Substitutions in a minibinder against an ArpU family regulator

A tryptophan on a helix was the most distinctive residue of this site on the target, an ArpU family phage transcriptional regulator from Lactobacillus. All structures and changes in binding came from computation, not measurement.

Target sequence: MKEETRDVNLFLKKDFWHYLNLGGINYNQLSSPQLTFTPNTHSYTNGTEKRLIDDMSEAERSTYIATTIIIAFKDCTDIEGRRHKSILEDYYIKELTNQAVAIRYNLSDWQYKKAKRNALIEFAERFNFWRLKRDCPELPVLTYAETKRKPNNK

Starting 91-residue minibinder: MSEEERQREIRRIEREIDDTIAFARDADADLHQVKFDLANFDPDEPDDDDDDLDADERRQRKADDVKGVHAFVRRVKARLAEKFEELRALQ

Structure prediction before any mutation:
Amino acid sequence: MKEETRDVNLFLKKDFWHYLNLGGINYNQLSSPQLTFTPNTHSYTNGTEKRLIDDMSEAERSTYIATTIIIAFKDCTDIEGRRHKSILEDYYIKELTNQAVAIRYNLSDWQYKKAKRNALIEFAERFNFWRLKRDCPELPVLTYAETKRKPNNK
Amino acid sequence: MSEEERQREIRRIEREIDDTIAFARDADADLHQVKFDLANFDPDEPDDDDDDLDADERRQRKADDVKGVHAFVRRVKARLAEKFEELRALQ
């Protein structure tokens, strides 16, 4: 099966909002919508039950996918010294400038760039985990792509 | 101040000192990295720029990065020294 890939920065700038719109949910909802499979009904054949499960409405599926994305986003680390979730919220959701976010967390420009990079890497990892865990093949596999190759300091 | 209150305050400050030491170690590693990047600057090698900076401007940005991280390291170490003084006052 061919997996679609997507740069995590571009995903958060564009695709993220598209998926939330399709799912009919906002980032700040207090509780995520839950998709539940219809309980086993009085069907006398496995084919009928399988068809009902496979026929989840496109709207229900879209909400399930959007919920998965929000779970992954909220799963990111947000502790003193590692404010990954907060940095991503401030930049991608609140649309603050990079400078404003760096000042908010009392980081030098260089340290902010590093923290944002690490936050994007963590989100891609969390997203890819939840994509598999919740069985969302519609979602791409996220990667972090550095802009230009630097001399190796690793 | 009661003895129980003093001991709670001591434990609070000790936790803050541990956290600040970790920040200082990370900041020192950052300082080492930005200094290394500046020392190994190659004006002919492209970097991950998204702007129209020339080689002189790129070198200056790396020098500014060193200054910014160095200032951060100084602030964290000053905070650490203040916390050690606070702890000593409660002995």

At the start, the binder's Asp30, Gln33 and Val34 on helix 1 and Asp65 and Val69 on helix 2 surrounded that tryptophan, Trp110. Each step was made from the parent sequence, the best binder up to that point, and compared with it.

Step 1 changed valine 34 to alanine and glutamate 45 to tryptophan, which, from what the model said, likely diminished binding greatly. Val34 had rested against the target's Trp110, while Glu45, in a loop, had no lasting partner. The variant could not be placed reliably. Alanine may have covered too little of the ring, though the two effects were not separated.

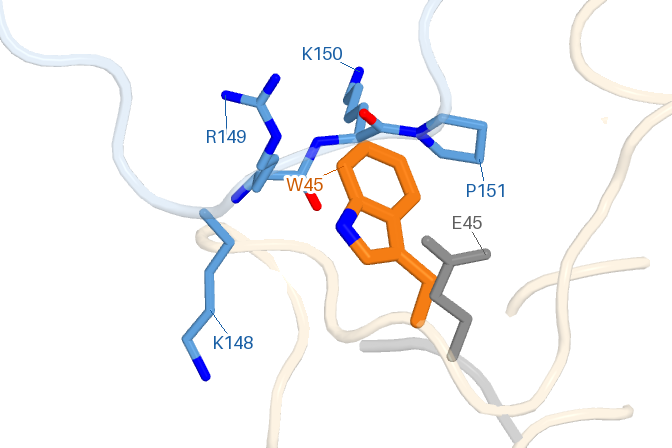
Glutamate 45 to tryptophan on the parent's pose, with the old side chain gray, the new one orange and target Lys148, Arg149, Lys150 and Pro151 blue. The close-ups each come from a single predicted structure, whose polar contacts are dashed; some don't hold up in repeat predictions, and the text doesn't count them.

Step 2 changed phenylalanine 72 to alanine on helix 2, and predicted affinity increased. The ring had leaned on the target's Gln111, whereas alanine only grazed Asn106, Ser108 and Gln111. On the binder's helix 1, Thr20 gained a hydrogen bond to target Glu80, and Phe23 reached target Leu107. Removing bulk perhaps let that helix settle closer. This became the parent sequence.

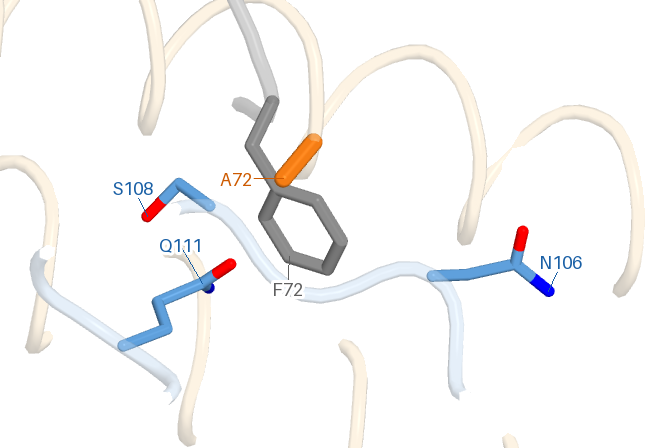
Phenylalanine 72 to alanine, beside target Asn106, Ser108 and Gln111.

Step 3 combined phenylalanine 23 to glutamine, glutamine 60 to arginine, lysine 67 to aspartate and alanine 72 to tyrosine. Honestly, the modelled mutant looked like a long step backward. Phe23 had covered the target's Glu80, Gly81 and Leu107, but glutamine merely brushed Glu80. Tyr72 pressed on target Asn106 and Gln111, the binder shifted, and Thr20 lost its hydrogen bond. Positions 60 and 67 had no stable contact either way, so the lost ring and restored bulk were likelier causes.

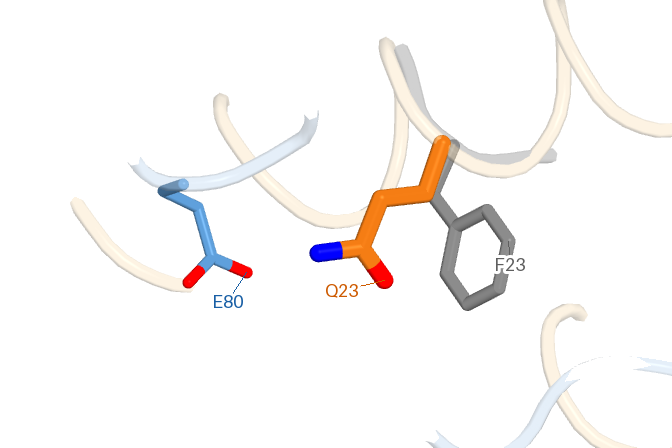
Phenylalanine 23 to glutamine near target Glu80, with the parent overlaid on the new pose.

Step 4 took valine 69 to leucine and arginine 75 to aspartate on helix 2, and the model indicated much weaker binding. Val69 had sat against the target's Trp110 and Gln111, and Arg75 had skimmed its Asn106 to Ser108 loop. No dependable complex emerged. Leucine may have been too large, or the charge reversal unfavorable.

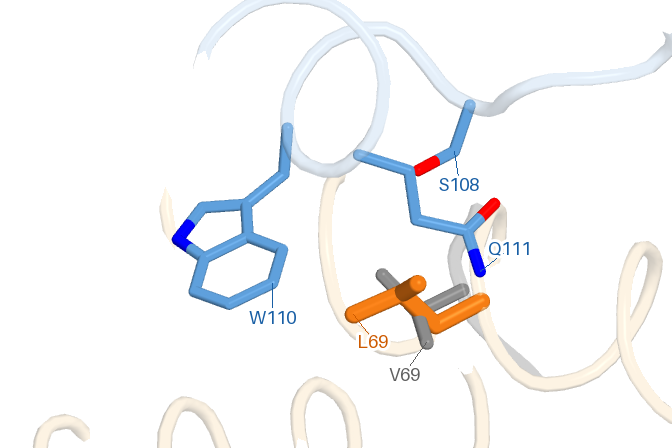
Valine 69 to leucine on the parent's pose, with target Ser108, Trp110 and Gln111.

Step 5 changed arginine 61 to tryptophan on helix 2, and predicted affinity fell sharply. Arg61 had lain near the target's Lys113, so removing its positive charge might have eased a repulsion. Instead, the binder's placement became uncertain, which the contacts did not explain.

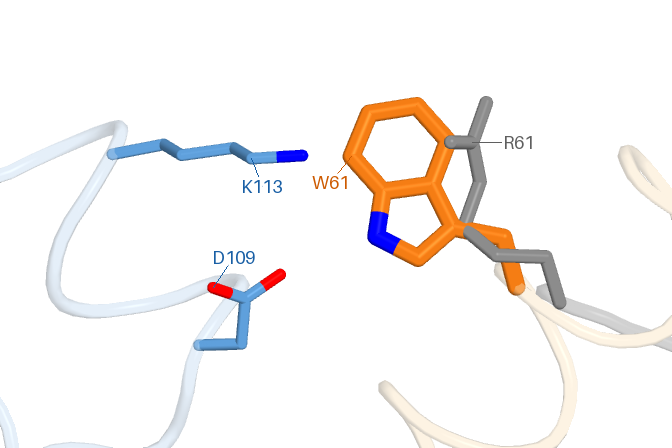
Arginine 61 to tryptophan on the parent's pose, with target Asp109 and Lys113.

Step 6 paired aspartate 49 to glutamate with valine 69 to threonine. In the prediction, this mutant looked like an improvement. Val69 had contacted the target's Trp110 and Gln111; threonine, similar in shape but carrying a hydroxyl, stayed against Gln111 and hydrogen-bonded to Ser108. Loop residue 49 traded a faint contact with target Lys113 for one with Arg149. The new bond seemed the likelier contributor, though it was not isolated. Both substitutions were carried forward.

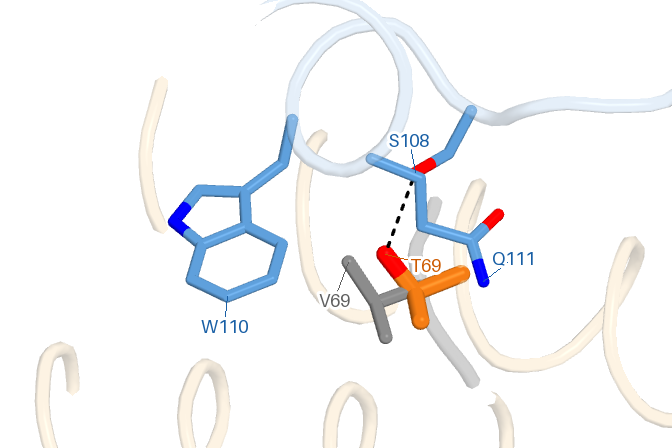
Valine 69 to threonine, beside target Ser108, Trp110 and Gln111.

Step 7 introduced threonine 20 to glycine, phenylalanine 23 to serine, aspartate 65 to isoleucine and alanine 72 to serine. By the model's account, binding likely weakened greatly, and no trustworthy arrangement remained. The substitutions removed two side chains holding the target's Glu80 loop and altered those beside its Trp110 and Ser108. Glycine could also have loosened helix 1.

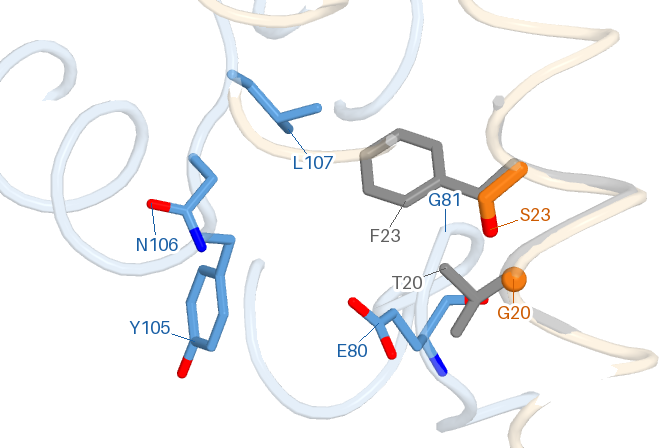
Phenylalanine 23 to serine and threonine 20 to glycine on the parent's pose, with target Glu80, Gly81 and Leu107.

Step 8 changed phenylalanine 23 to glutamate, phenylalanine 41 to isoleucine, aspartate 65 to asparagine and alanine 72 to aspartate. Computed affinity dropped steeply, leaving the new contacts unresolved. A carboxylate replacing the Phe23 ring might have repelled the target's Glu80. Phe41, in a binder loop, had made no regular contact.

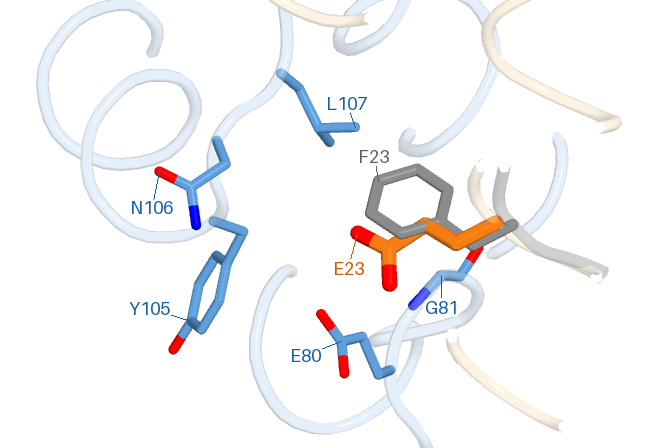
Phenylalanine 23 to glutamate on the parent's pose, with target Glu80, Gly81 and Leu107.

Step 9 changed phenylalanine 23 to histidine. Honestly, the prediction looked like a wash. Histidine still lay against the target's Glu80 and Gly81 and added a hydrogen bond to Glu80, but it gave up Leu107, and the binder's Thr20 lost its own bond to Glu80. Another flat ring apparently served, with gains and losses offsetting. The parent sequence kept phenylalanine.

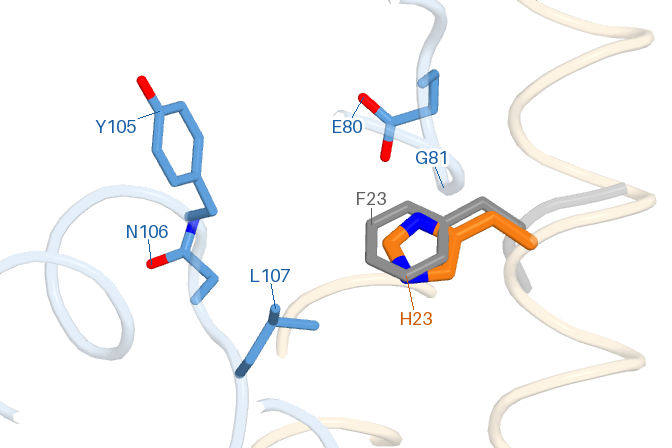
Phenylalanine 23 to histidine, beside target Glu80, Gly81 and Leu107.

Step 10 combined alanine 27 to threonine, aspartate 30 to serine, glutamate 49 to tryptophan and alanine 72 to tyrosine. The model suggested far poorer binding and offered no secure placement. Asp30 had lain against the target's Trp110, hydrogen-bonded to Gln111 and formed a salt bridge with Lys114. Short, neutral serine could not supply that charge pairing, though renewed bulk at 72 was also suspect.

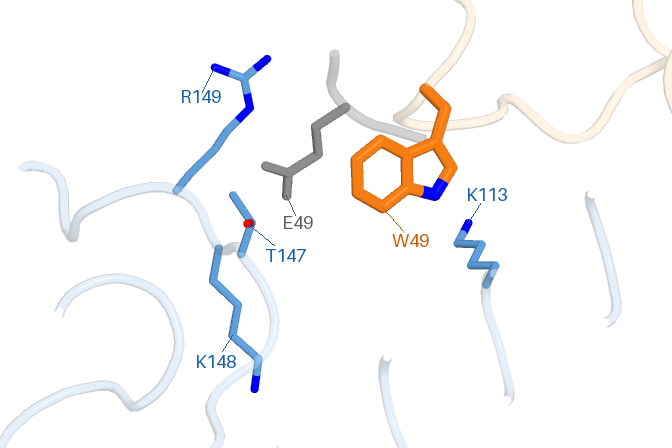
Glutamate 49 to tryptophan on the parent's pose, with target Lys113, Thr147, Lys148 and Arg149.

Step 11 changed phenylalanine 23 to leucine, aspartate 30 to asparagine, glutamine 33 to methionine and valine 34 to glycine. Predicted affinity decreased greatly, and the interface was left undefined. Three of these residues had bordered the target's Trp110. Losing the ring, the charge or the valine side chain could each have mattered.

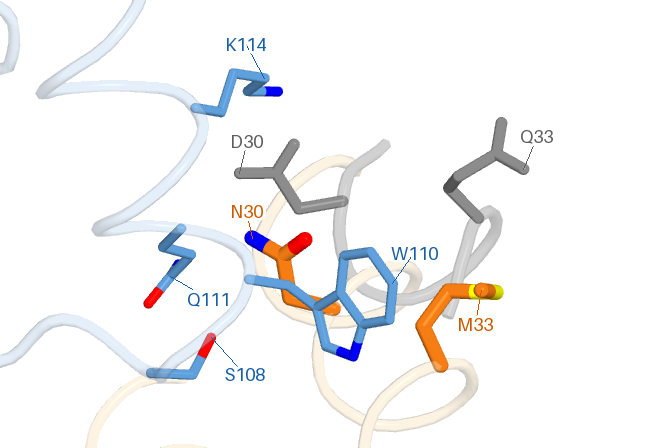
Aspartate 30 to asparagine and glutamine 33 to methionine, with target Trp110, Gln111 and Lys114.

Step 12 introduced aspartate 19 to alanine, valine 34 to threonine, glutamate 49 to aspartate and lysine 67 to aspartate. Frankly, the modelled mutant looked like a major setback, with no convincing bound structure. Asp19 had touched the target's Ile79, and Val34 its Trp110. Threonine, like alanine earlier, offered that ring less nonpolar surface, one possible cause among several.

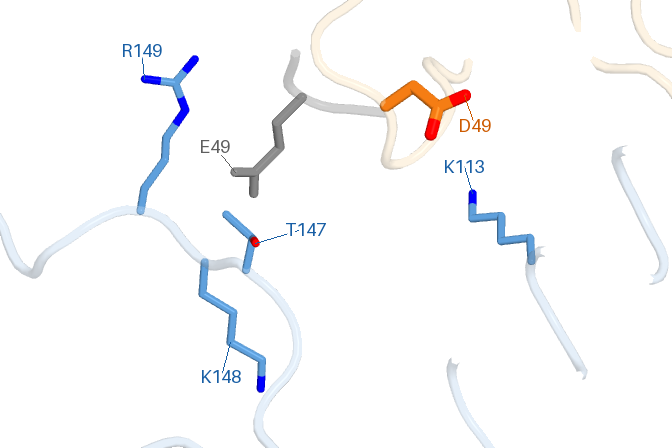
Glutamate 49 to aspartate on the parent's pose, with target Lys113, Thr147, Lys148 and Arg149.

Step 13 changed phenylalanine 23 to asparagine, glutamate 49 to asparagine, threonine 69 to tyrosine and lysine 83 to arginine. According to the model, binding likely diminished severely, and the new contacts could not be assigned. Tyrosine was probably too long to reproduce Thr69's bond to target Ser108, and the ring at 23 was gone again. Arginine preserved the charge with which Lys83 had paired with target Glu80.

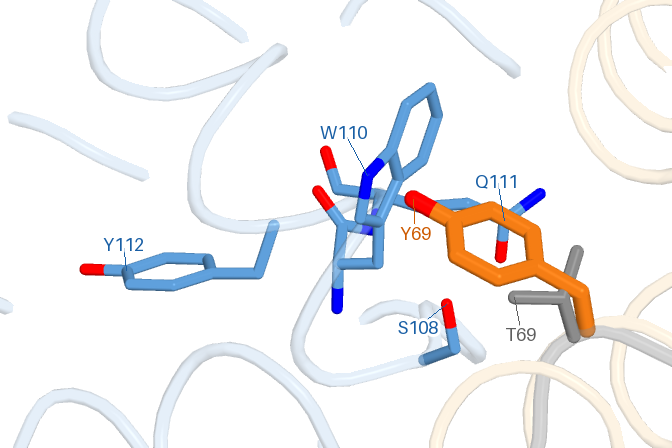
Threonine 69 to tyrosine on the parent's pose, with target Ser108, Trp110, Gln111 and Tyr112.

Step 14 took alanine 27 to histidine, aspartate 30 to methionine, aspartate 48 to glutamate and glutamate 49 to tyrosine. Expected affinity fell a long way, with no clear binding mode. Methionine could not form Asp30's salt bridge to target Lys114, and histidine may have crowded target Gln111. The two loop residues had made little or no contact.

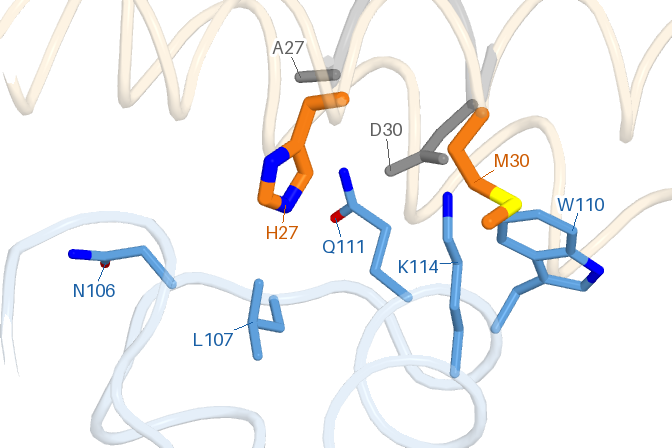
Aspartate 30 to methionine and alanine 27 to histidine on the parent's pose, with target Trp110, Gln111 and Lys114.

Step 15 combined threonine 20 to valine, aspartate 26 to glutamine, alanine 27 to serine and arginine 79 to histidine. Honestly, the modelled mutant looked like a gain. Serine turned a glancing contact with the target's Gln111 into a hydrogen bond, and Gln26 just reached target Lys114. Against target Glu80, Val20 kept the packing without threonine's hydrogen bond, while His79 on helix 2 replaced a salt bridge with a hydrogen bond. Phe23 also met target Asn106, and Ala72 settled onto target Leu107 and Ser108. The fit seemed closer, though no single substitution could be credited. All four were kept.

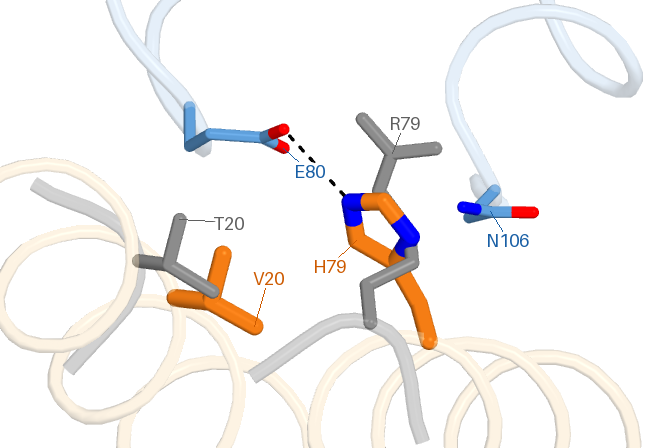
Arginine 79 to histidine and threonine 20 to valine, beside target Glu80 and Asn106.

Step 16 changed phenylalanine 23 to glutamine, serine 27 to alanine, aspartate 65 to asparagine and threonine 69 to alanine. The model pointed to much weaker binding and could not seat the variant reliably. The hydroxyls bonding to the target's Gln111 and Ser108 disappeared along with the Phe23 ring, plausibly loosening several parts of the interface at once.

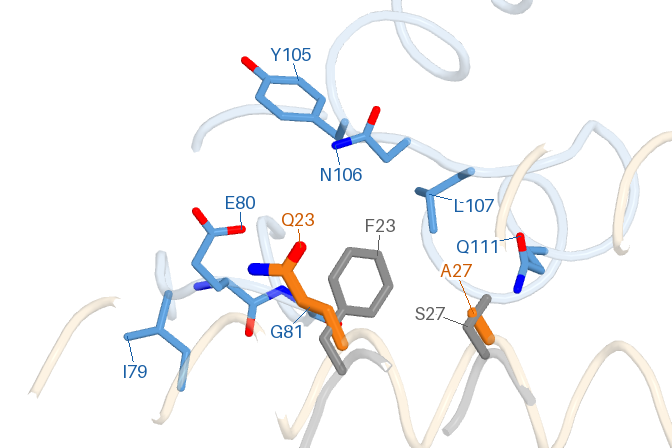
Phenylalanine 23 to glutamine and serine 27 to alanine on the parent's pose, with target Glu80, Gly81, Leu107 and Gln111.

The best design carried the substitutions from steps 2, 6 and 15. It had a confidently modelled interface and was predicted to bind far better than the start.

Final sequence: MSEEERQREIRRIEREIDDVIAFARQSDADLHQVKFDLANFDPDEPDDEDDDLDADERRQRKADDVKGTHAAVRRVKAHLAEKFEELRALQ

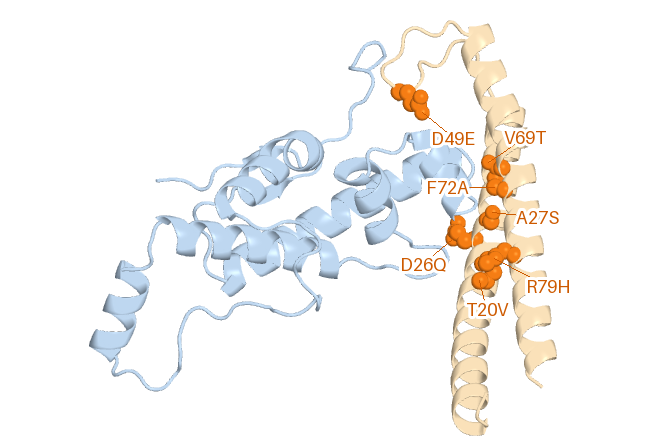
The final complex, with the target pale blue, the binder pale orange and side chains differing from the start as orange spheres.

Overall, the predictions favored a binder that enclosed the target's Trp110 with Asp30, Gln33, nonpolar Val34 and Asp65, with the acid at 30 also engaging target Gln111 and Lys114. They favored a flat ring at binder position 23 against target Glu80 and Gly81, with the binder's Asp19, Val20 and His79 along the same loop. Small side chains suited the middle: serine at 27 and threonine at 69 bonded to target Gln111 and Ser108, and alanine at 72 left room. The predictions disfavored tryptophan at 61, bulk at 69 or 72, and loss of the ring at 23, the charge at 30 or the valine at 34, although most of these warnings came from combined substitutions.